# Nanobody variants against a bacterial putative endonuclease

Our target was a putative endonuclease from bacteria: MDKTYYVYLLTNWDNRVMYVGVTNNLERRIYEHKNKLVDGFTKKYNVEKLVYFETASDVLAAIEREKQIKKWRREKKNQLVAGTNPEWKDLSLEWE

Our starting nanobody, numbered sequentially like the target, was: EVQLVESGGGLVKPGGSLRLSCAASGFTLGDYYMAWFRQAPGKEREFVSAILTDGTTFYADSVKGRFTISRDNAKNSLYLQMNSLRAEDTAVYYCARLKDDDGEDSSNRLGYWGQGTLVTVSS

A model of the two together, with the target as the first chain:
């Protein structure tokens, strides 16, 4: 596959505020969030900790998945994160 | 009612540029995920670009680096700047408002469409 898309979840430092997003370049997008280069919700509430991501090979499928996750109750989003990241660590810190 | 009207198509030589516009009425464009699609003669409609409500953009590989999607919420309009045009870009280009929900009645995931504007890239 020549292209990868990411659906990801961000939180603030204490995990009380959560954001769902989609991108084709996860490292750049997280950099933008952490440097407040994205206007709106995540900038306003300091939502920059990457707690979950998954991949898709089709852009429309990724967009649809992001919309699906956005509609979930917080408890279900928490289950998604805990399934791969039970300590709720910032996954981007492994990028150096 | 929801309407999307594309304009700006035409005949252009390879390497040239065009800017497509899409005027939206009946809704606030900035509240919705918006996209451009295109359909060449005898081919299926294909994804070109999308812009999400938070400003995130996507591009098909075939147009990345040459096309730029943008919007102007004050004018309630969506744009596609097309540079370095090639013969394979010849198609009818459609503006679309993507669906907000994942309703069960969805053999069509795409939502509302305009009538299209023809772009012909030819020497």
């Amino acid at each position: 596959m020549d292209k990868t898309y990411y659906v990801y979840l961000l939180t603030n430092w204490d995990n009380r505020v959560m954001y769902v997003g989609v991108t084709n370049n996860l490292e750049r997008r997280i950099y933008e969030h952490k440097n407040k280069l994205v206007d709106g919700f995540t900038k306003k509430y300091n939502v920059e900790k990457l707690v979950y991501f998954e991949t898709a090979s089709d852009v429309l499928a990724a967009i649809e998945r992001e919309k699906q996750i956005k509609k979930w109750r917080r408890e279900k989003k928490n289950q998604l994160v805990a399934g791969t990241n039970p300590e709720w660590k910032d996954l981007s810190l492994e990028w150096e | 009612e929801v309407q999307l009207v594309e304009s700006g198509g035409g005949l252009v030589k390879p390497g040239g540029s065009l800017r497509l516009s899409c005027a939206a009425s009946g809704f606030t464009l900035g509240d919705y995920y918006m996209a451009w699609f295109r359909q060449a003669p005898g081919k299926e409609r294909e994804f070109v670009s999308a812009i999400l409500t938070d400003g995130t953009t996507f591009y098909a590989d075939s147009v990345k680096g040459r096309f730029t999607i943008s919007r102007d919420n004050a004018k309630n309009s969506l744009y596609l700047q097309m540079n370095s045009l090639r013969a394979e870009d010849t198609a009818v280009y459609y503006c679309a408002r993507l669906k907000d929900d994942d309703g069960e009645d969805s053999s069509n995931r795409l939502g509302y469409w305009g009538q299209g504007t023809l772009v012909t890239v030819s020497s």

Nobody made or assayed these binders; every structure and outcome was computed.

## 1. A50L+L98Q

We began with the starting design as our reference, the best so far. Its A50, in CDR2, grazed target I63, and L98, in CDR3, grazed target K67. Carrying A50L+L98Q, the modelled complex appeared less stable. No reliable pose emerged, so the contacts offered no explanation.

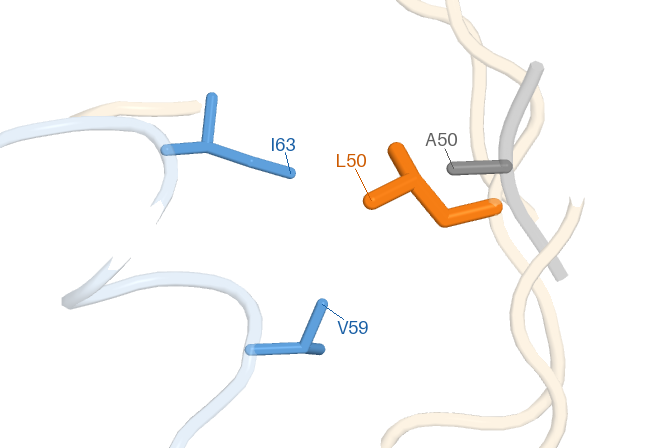
Here is A50L near target V59 and I63, with the old side chain gray, the new one orange and target residues blue. These views use one predicted model apiece and draw its polar contacts as dashes; the text goes by what most predictions agree on, which may be fewer bonds.

## 2. L52M+D101Y+R109K

Binder L52 rested on target I63, D101 brushed target K71, and R109 formed a salt bridge with target E64. Relative to the reference, these swaps weakened the predicted association. The pose was uncertain, and we could not single out a culprit.

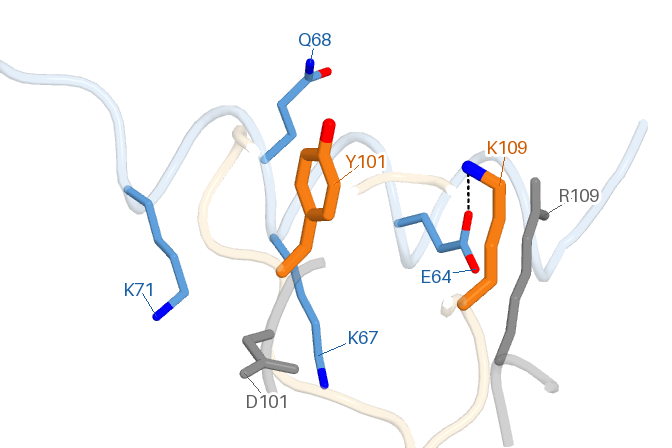
D101Y+R109K is shown with target E64, K67 and K71.

## 3. F58I+D101K+R109K

This variant changed binder D101 and R109 along with F58, whose ring lay against target Y5, V22, T23, N24, V59 and I63. With these swaps present, the binder's hold was expected to loosen. We had no dependable pose, but isoleucine may have covered that broad patch poorly.

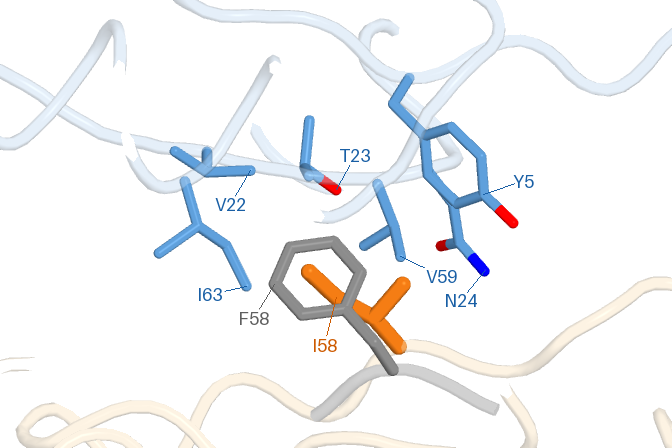
F58I appears among target Y5, V22, T23, N24, V59 and I63.

## 4. L52H+D101I

Binder L52 and D101 met the same target helix, at I63 and, faintly, K71. What L52H+D101I did, basically, was reduce predicted binding. The geometry was unresolved, though a polar histidine might have suited target I63 less than leucine did.

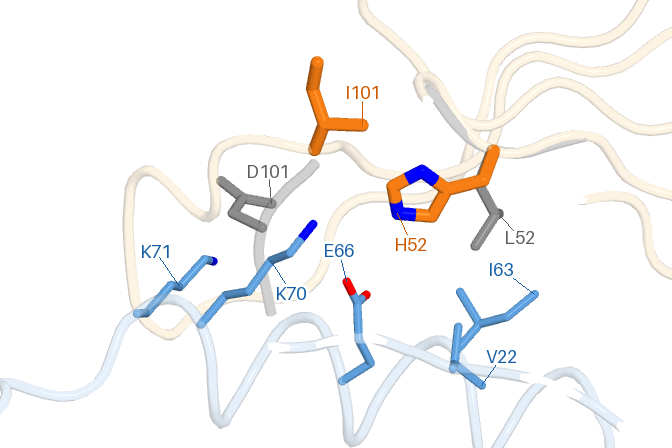
L52H+D101I is laid onto the reference's pose, near target V22, I63 and K71.

## 5. Y33W+T56E+D100R

In CDR1, Y33 lay against target I63, E66 and K67 and hydrogen-bonded to E66 and K70. Binder T56 hydrogen-bonded to target R29, while D100 skimmed target K67 and K71. Taken together, the swaps appeared to disfavor binding in the model. Lacking a trustworthy pose, we could only suspect tryptophan's bulk, or arginine's charge near those lysines.

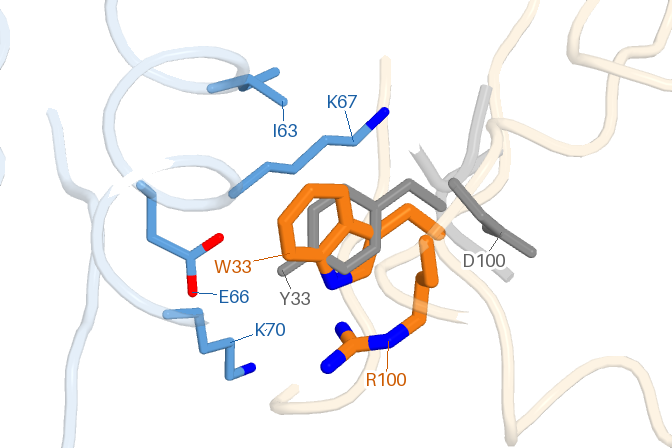
Y33W+D100R is shown beside target I63, E66, K67 and K70.

## 6. Y33K+D101Y

Here binder Y33, the partner of target E66 and K70, changed along with the peripheral D101. With both swaps, the computed complex looked less stable than the reference. No clear pose formed; perhaps a flexible lysine was a poor substitute for a ring so near target K67 and K70.

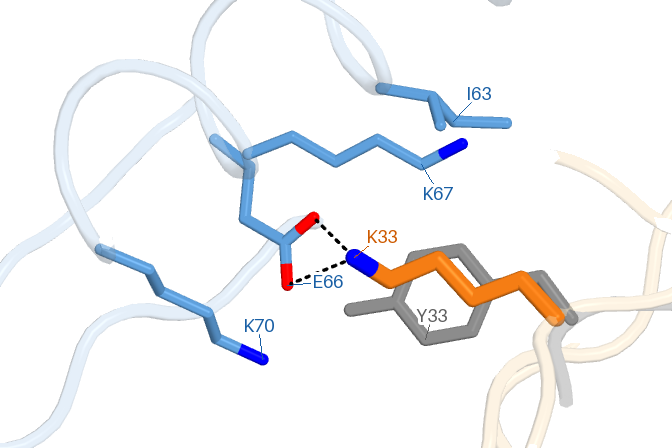
Y33K appears with target I63, E66, K67 and K70.

## 7. T56W+F58Q+Y59I

All three sites lay in CDR2: T56 bonded to target R29, F58 covered the patch around target V22, and Y59 just reached target Y5. Compared with the reference, the predicted association weakened. Placement was unreliable, but losing the F58 ring was again a plausible cost.

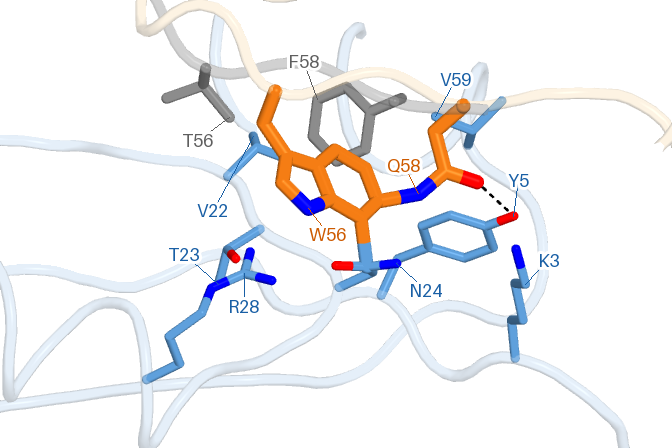
T56W+F58Q is shown near target Y5, V22, T23, N24 and R28.

## 8. T56E+R109K

Next came two familiar swaps, at binder T56, which bonded to target R29, and R109, which paired with target E64. With this pair in place, the binder's hold was predicted to tighten, and the variant became our reference.

Binder E56 formed salt bridges with target R28 and R29, hydrogen-bonded to T23 and nestled against T23 and R29, despite the like charge of target E32 nearby. Binder D54 added a backbone hydrogen bond to target R29, and D61 settled against target K3, while K109 made no lasting contact. A carboxylate reaching both arginines was the likeliest benefit, although neither swap was tried alone.

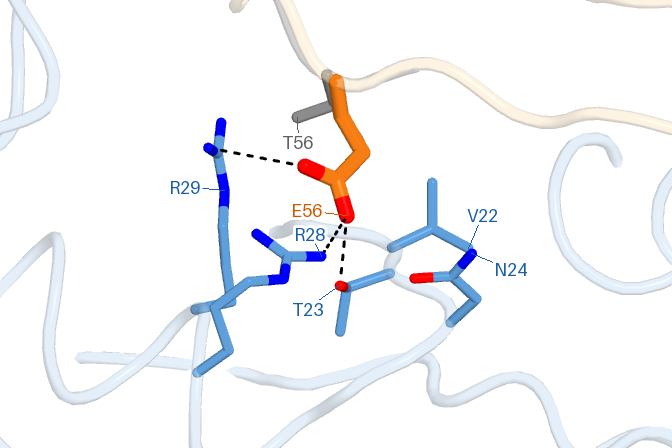
T56E appears beside target T23, R28 and R29.

## 9. L52M+D54L+F58N

Binder L52 and F58 supplied packing around target I63 and V22, while D54 bonded to target Y19 and R29. What these swaps did was sharply reduce predicted binding. The model gave no firm pose, but removing a salt bridge and an aromatic ring together probably undermined CDR2's grip.

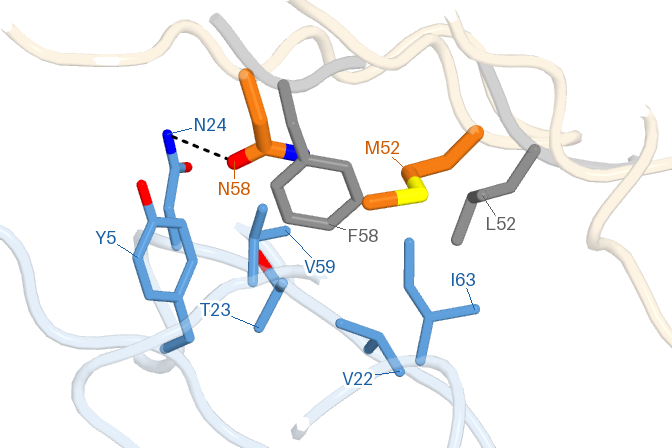
L52M+F58N is shown with target Y5, V22, V59 and I63.

## 10. L52F+E56W

Binder L52 leaned on target I63, and E56 paired with target R28 and R29. As a pair, the swaps appeared to strongly disfavor binding in the calculation. The arrangement stayed uncertain. Tryptophan could not replace the salt bridges, and two large rings may have crowded the loop.

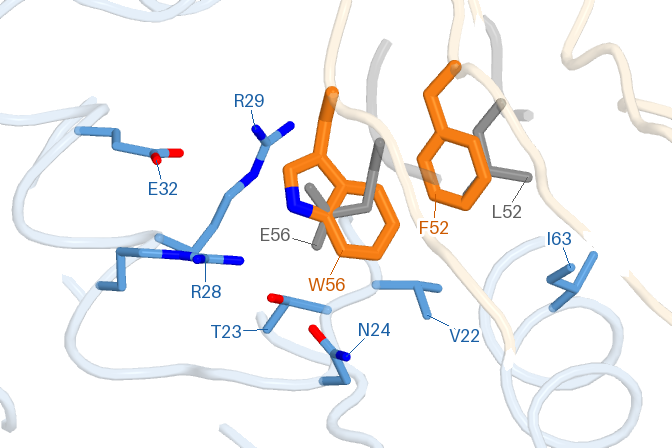
L52F+E56W appears near target T23, R28, R29 and I63.

## 11. D54Y+K99Q+D101E

Binder D54 engaged target Y19 and R29, K99 had a backbone hydrogen bond to target K67, and D101 grazed target K67 and K71. Carrying these swaps, the modelled complex appeared far less stable. With no convincing pose, the lost charge pair at target R29 was only our leading suspect.

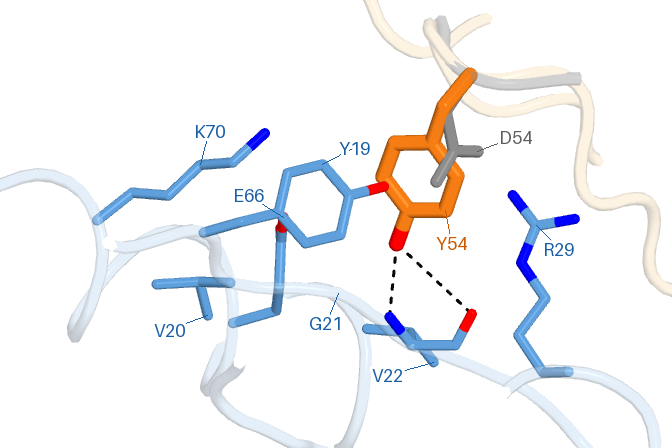
D54Y is shown among target Y19, V22, R29 and E66.

## 12. F58M+D101S

Binder F58 still covered target Y5, V22, T23, N24 and V59, whereas D101 hardly reached the target. Relative to the reference, these swaps greatly weakened the predicted association. The pose was doubtful, but the result suggested that position 58 needed a flat ring as well as hydrophobicity.

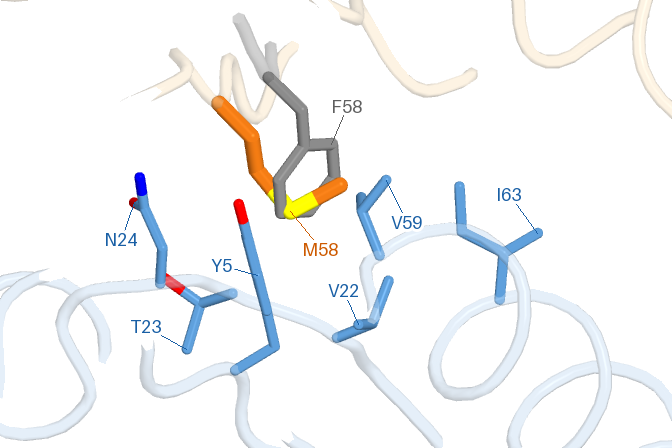
F58M appears against target Y5, V22, T23, N24 and V59.

## 13. T57I+L98D+D101I

These binder residues made only glancing contacts: T57 with target N24, L98 with target I63 and K67, and D101 with target K67 and K71. Given all three swaps, the hold was expected to tighten, so they were carried into the reference.

The new contacts were just as faint, I57 with target N24, and D98 and I101 with target K67. Binder L52 even lost its packing on target I63. The contacts did not explain this gain.

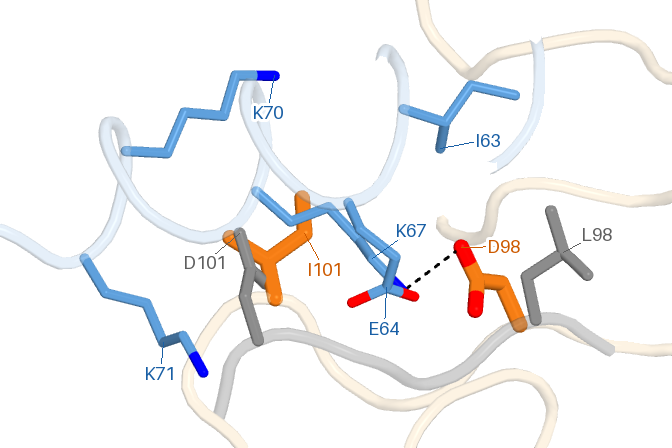
L98D+D101I is shown near target I63, K67 and K71.

## 14. Y33H+D98W+G103D

Binder Y33 lay along the target helix, bonding to its E66 and K70. Binder D98 only brushed target K67, and G103 had no consistent partner. What this combination did, basically, was boost predicted binding, giving us a new reference.

Binder H33 touched and hydrogen-bonded to target E66 alone, while W98 spread over target L60, I63 and K67. Binder L52 regained target I63, and D103 stayed unengaged. Plausibly, the large indole covered the helix's nonpolar surface while histidine preserved a polar anchor, though we could not divide the credit.

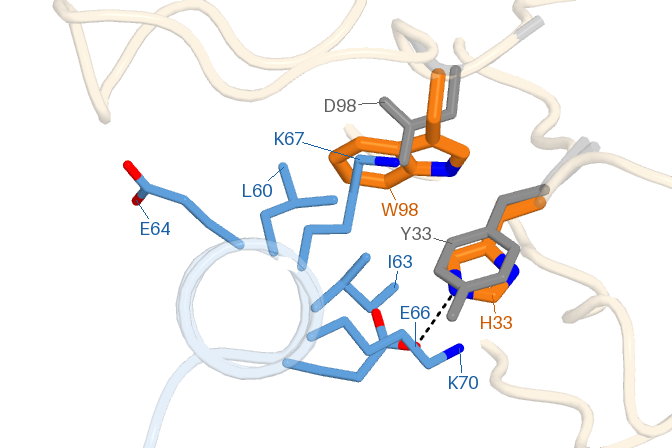
Y33H+D98W appears with target L60, I63, E66 and K67.

## 15. E56Y+W98Y+D102Y

Binder E56 bridged target R28 and R29, and W98 covered target L60, I63 and K67. Binder D102, initially paired with target K71, by now had no stable contact. Taken together, the tyrosines appeared to heavily disfavor modelled binding. No credible pose emerged; lost salt bridges and a smaller ring at 98 could both have contributed.

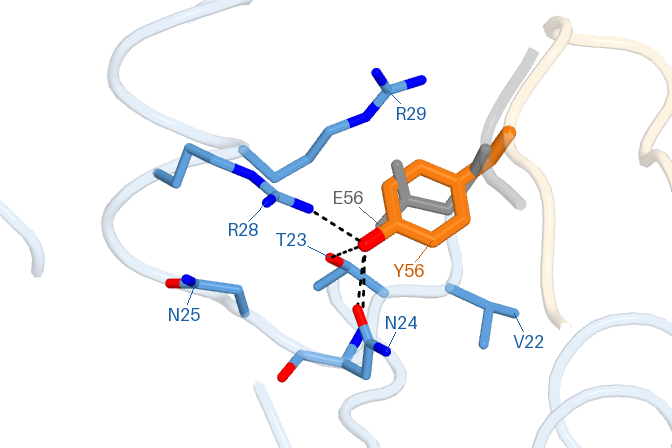
E56Y is shown beside target T23, R28 and R29.

## 16. H33F+S106F

Binder H33 hydrogen-bonded to target E66, and S106, in CDR3, skimmed target E64. With both phenylalanines, the computed complex looked far less stable than the reference.

Binder F33 pressed against target I63, E66 and K67 without a hydrogen bond, F106 found no regular partner, and K99 lost its backbone bond to target K67. Extra packing apparently could not repay the missing polar bonds.

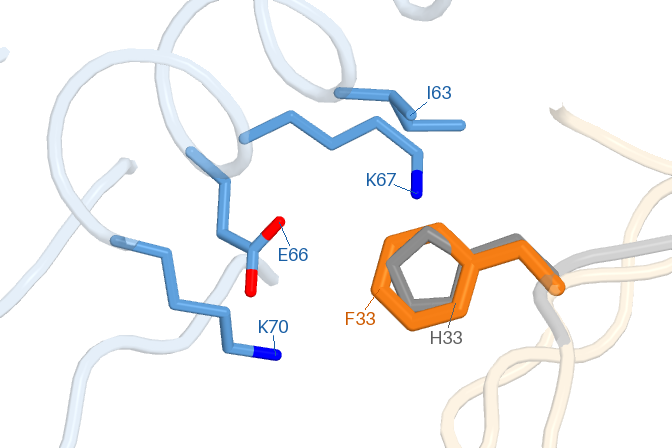
H33F appears near target I63, E66 and K67.

## 17. D54E+W98L

Binder D54 held target Y19 and R29, and W98 lay across target L60, I63 and K67. Against the reference, these swaps weakened the predicted association severely.

Binder E54 kept only the backbone hydrogen bond to target R29, losing the salt bridge and target Y19. Binder L98 touched target I63 and made a backbone hydrogen bond to K67, but missed L60. The charge at 54 was unchanged, so side-chain length may have mattered, alongside reduced coverage at 98.

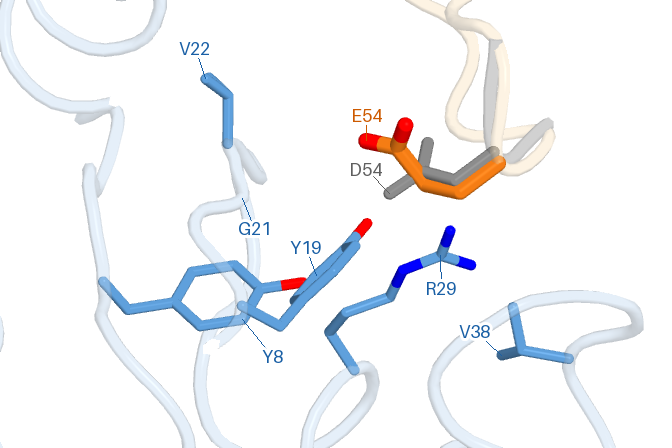
D54E is shown with target Y8, Y19 and R29.

## 18. H33Y+W98L

This variant restored the starting residues at binder H33, bonded to target E66, and W98, spread over the same helix. With both swaps present, the hold was predicted to loosen.

Binder Y33 recovered its wider packing and its bond to target K70, and F58 reached target I63. However, L98 made no sustained contact, and L52 slipped off target I63. Tyrosine's added contacts seemingly could not offset the missing tryptophan.

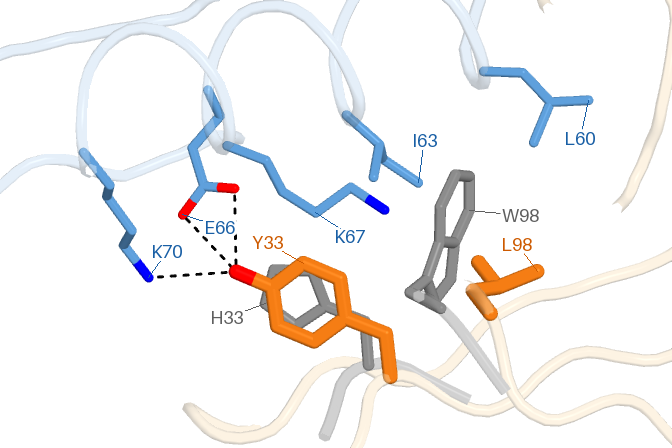
H33Y+W98L appears beside target L60, I63, E66, K67 and K70.

## What this target wants from a binder

The best design was variant 14, carrying Y33H+T56E+T57I+L98W+D101I+G103D+R109K. It was predicted to bind far better than the start, with a confidently modelled interface.

Its sequence was: EVQLVESGGGLVKPGGSLRLSCAASGFTLGDYHMAWFRQAPGKEREFVSAILTDGEIFYADSVKGRFTISRDNAKNSLYLQMNSLRAEDTAVYYCARWKDIDDEDSSNKLGYWGQGTLVTVSS

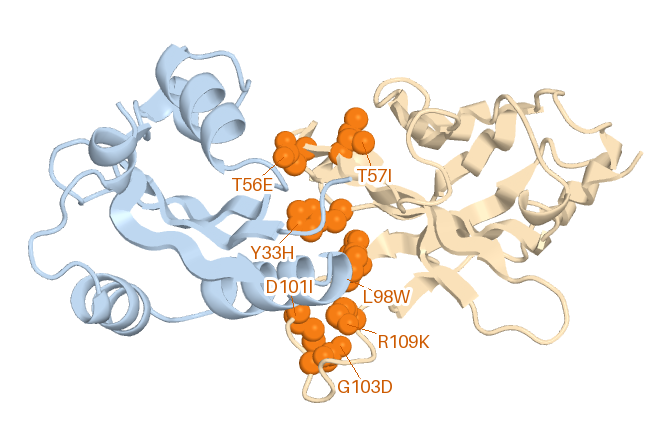
The whole complex shows the target in pale blue and the binder in pale orange, with side chains changed from the start as orange spheres.

So what did the predictions favor? In CDR2, they favored two acids: a short aspartate at 54 for target Y19 and R29, and a longer glutamate at 56 for target R28 and R29. Beside these, they preferred phenylalanine at 58 over the patch around target V22, and leucine at 52 against target I63.

Along the helix, they favored tryptophan at 98 together with a ring at 33 that could hydrogen-bond to target E66, histidine in the best design. Framework F37 and F47 covered target L60, and binder D61 paired with target K3, though none of these was varied.

The changes to avoid appeared to be removing either acid, lengthening D54, replacing the ring at 58, shrinking W98 and giving up the hydrogen bond at 33. Every variant combined swaps, so each of these preferences remained an inference.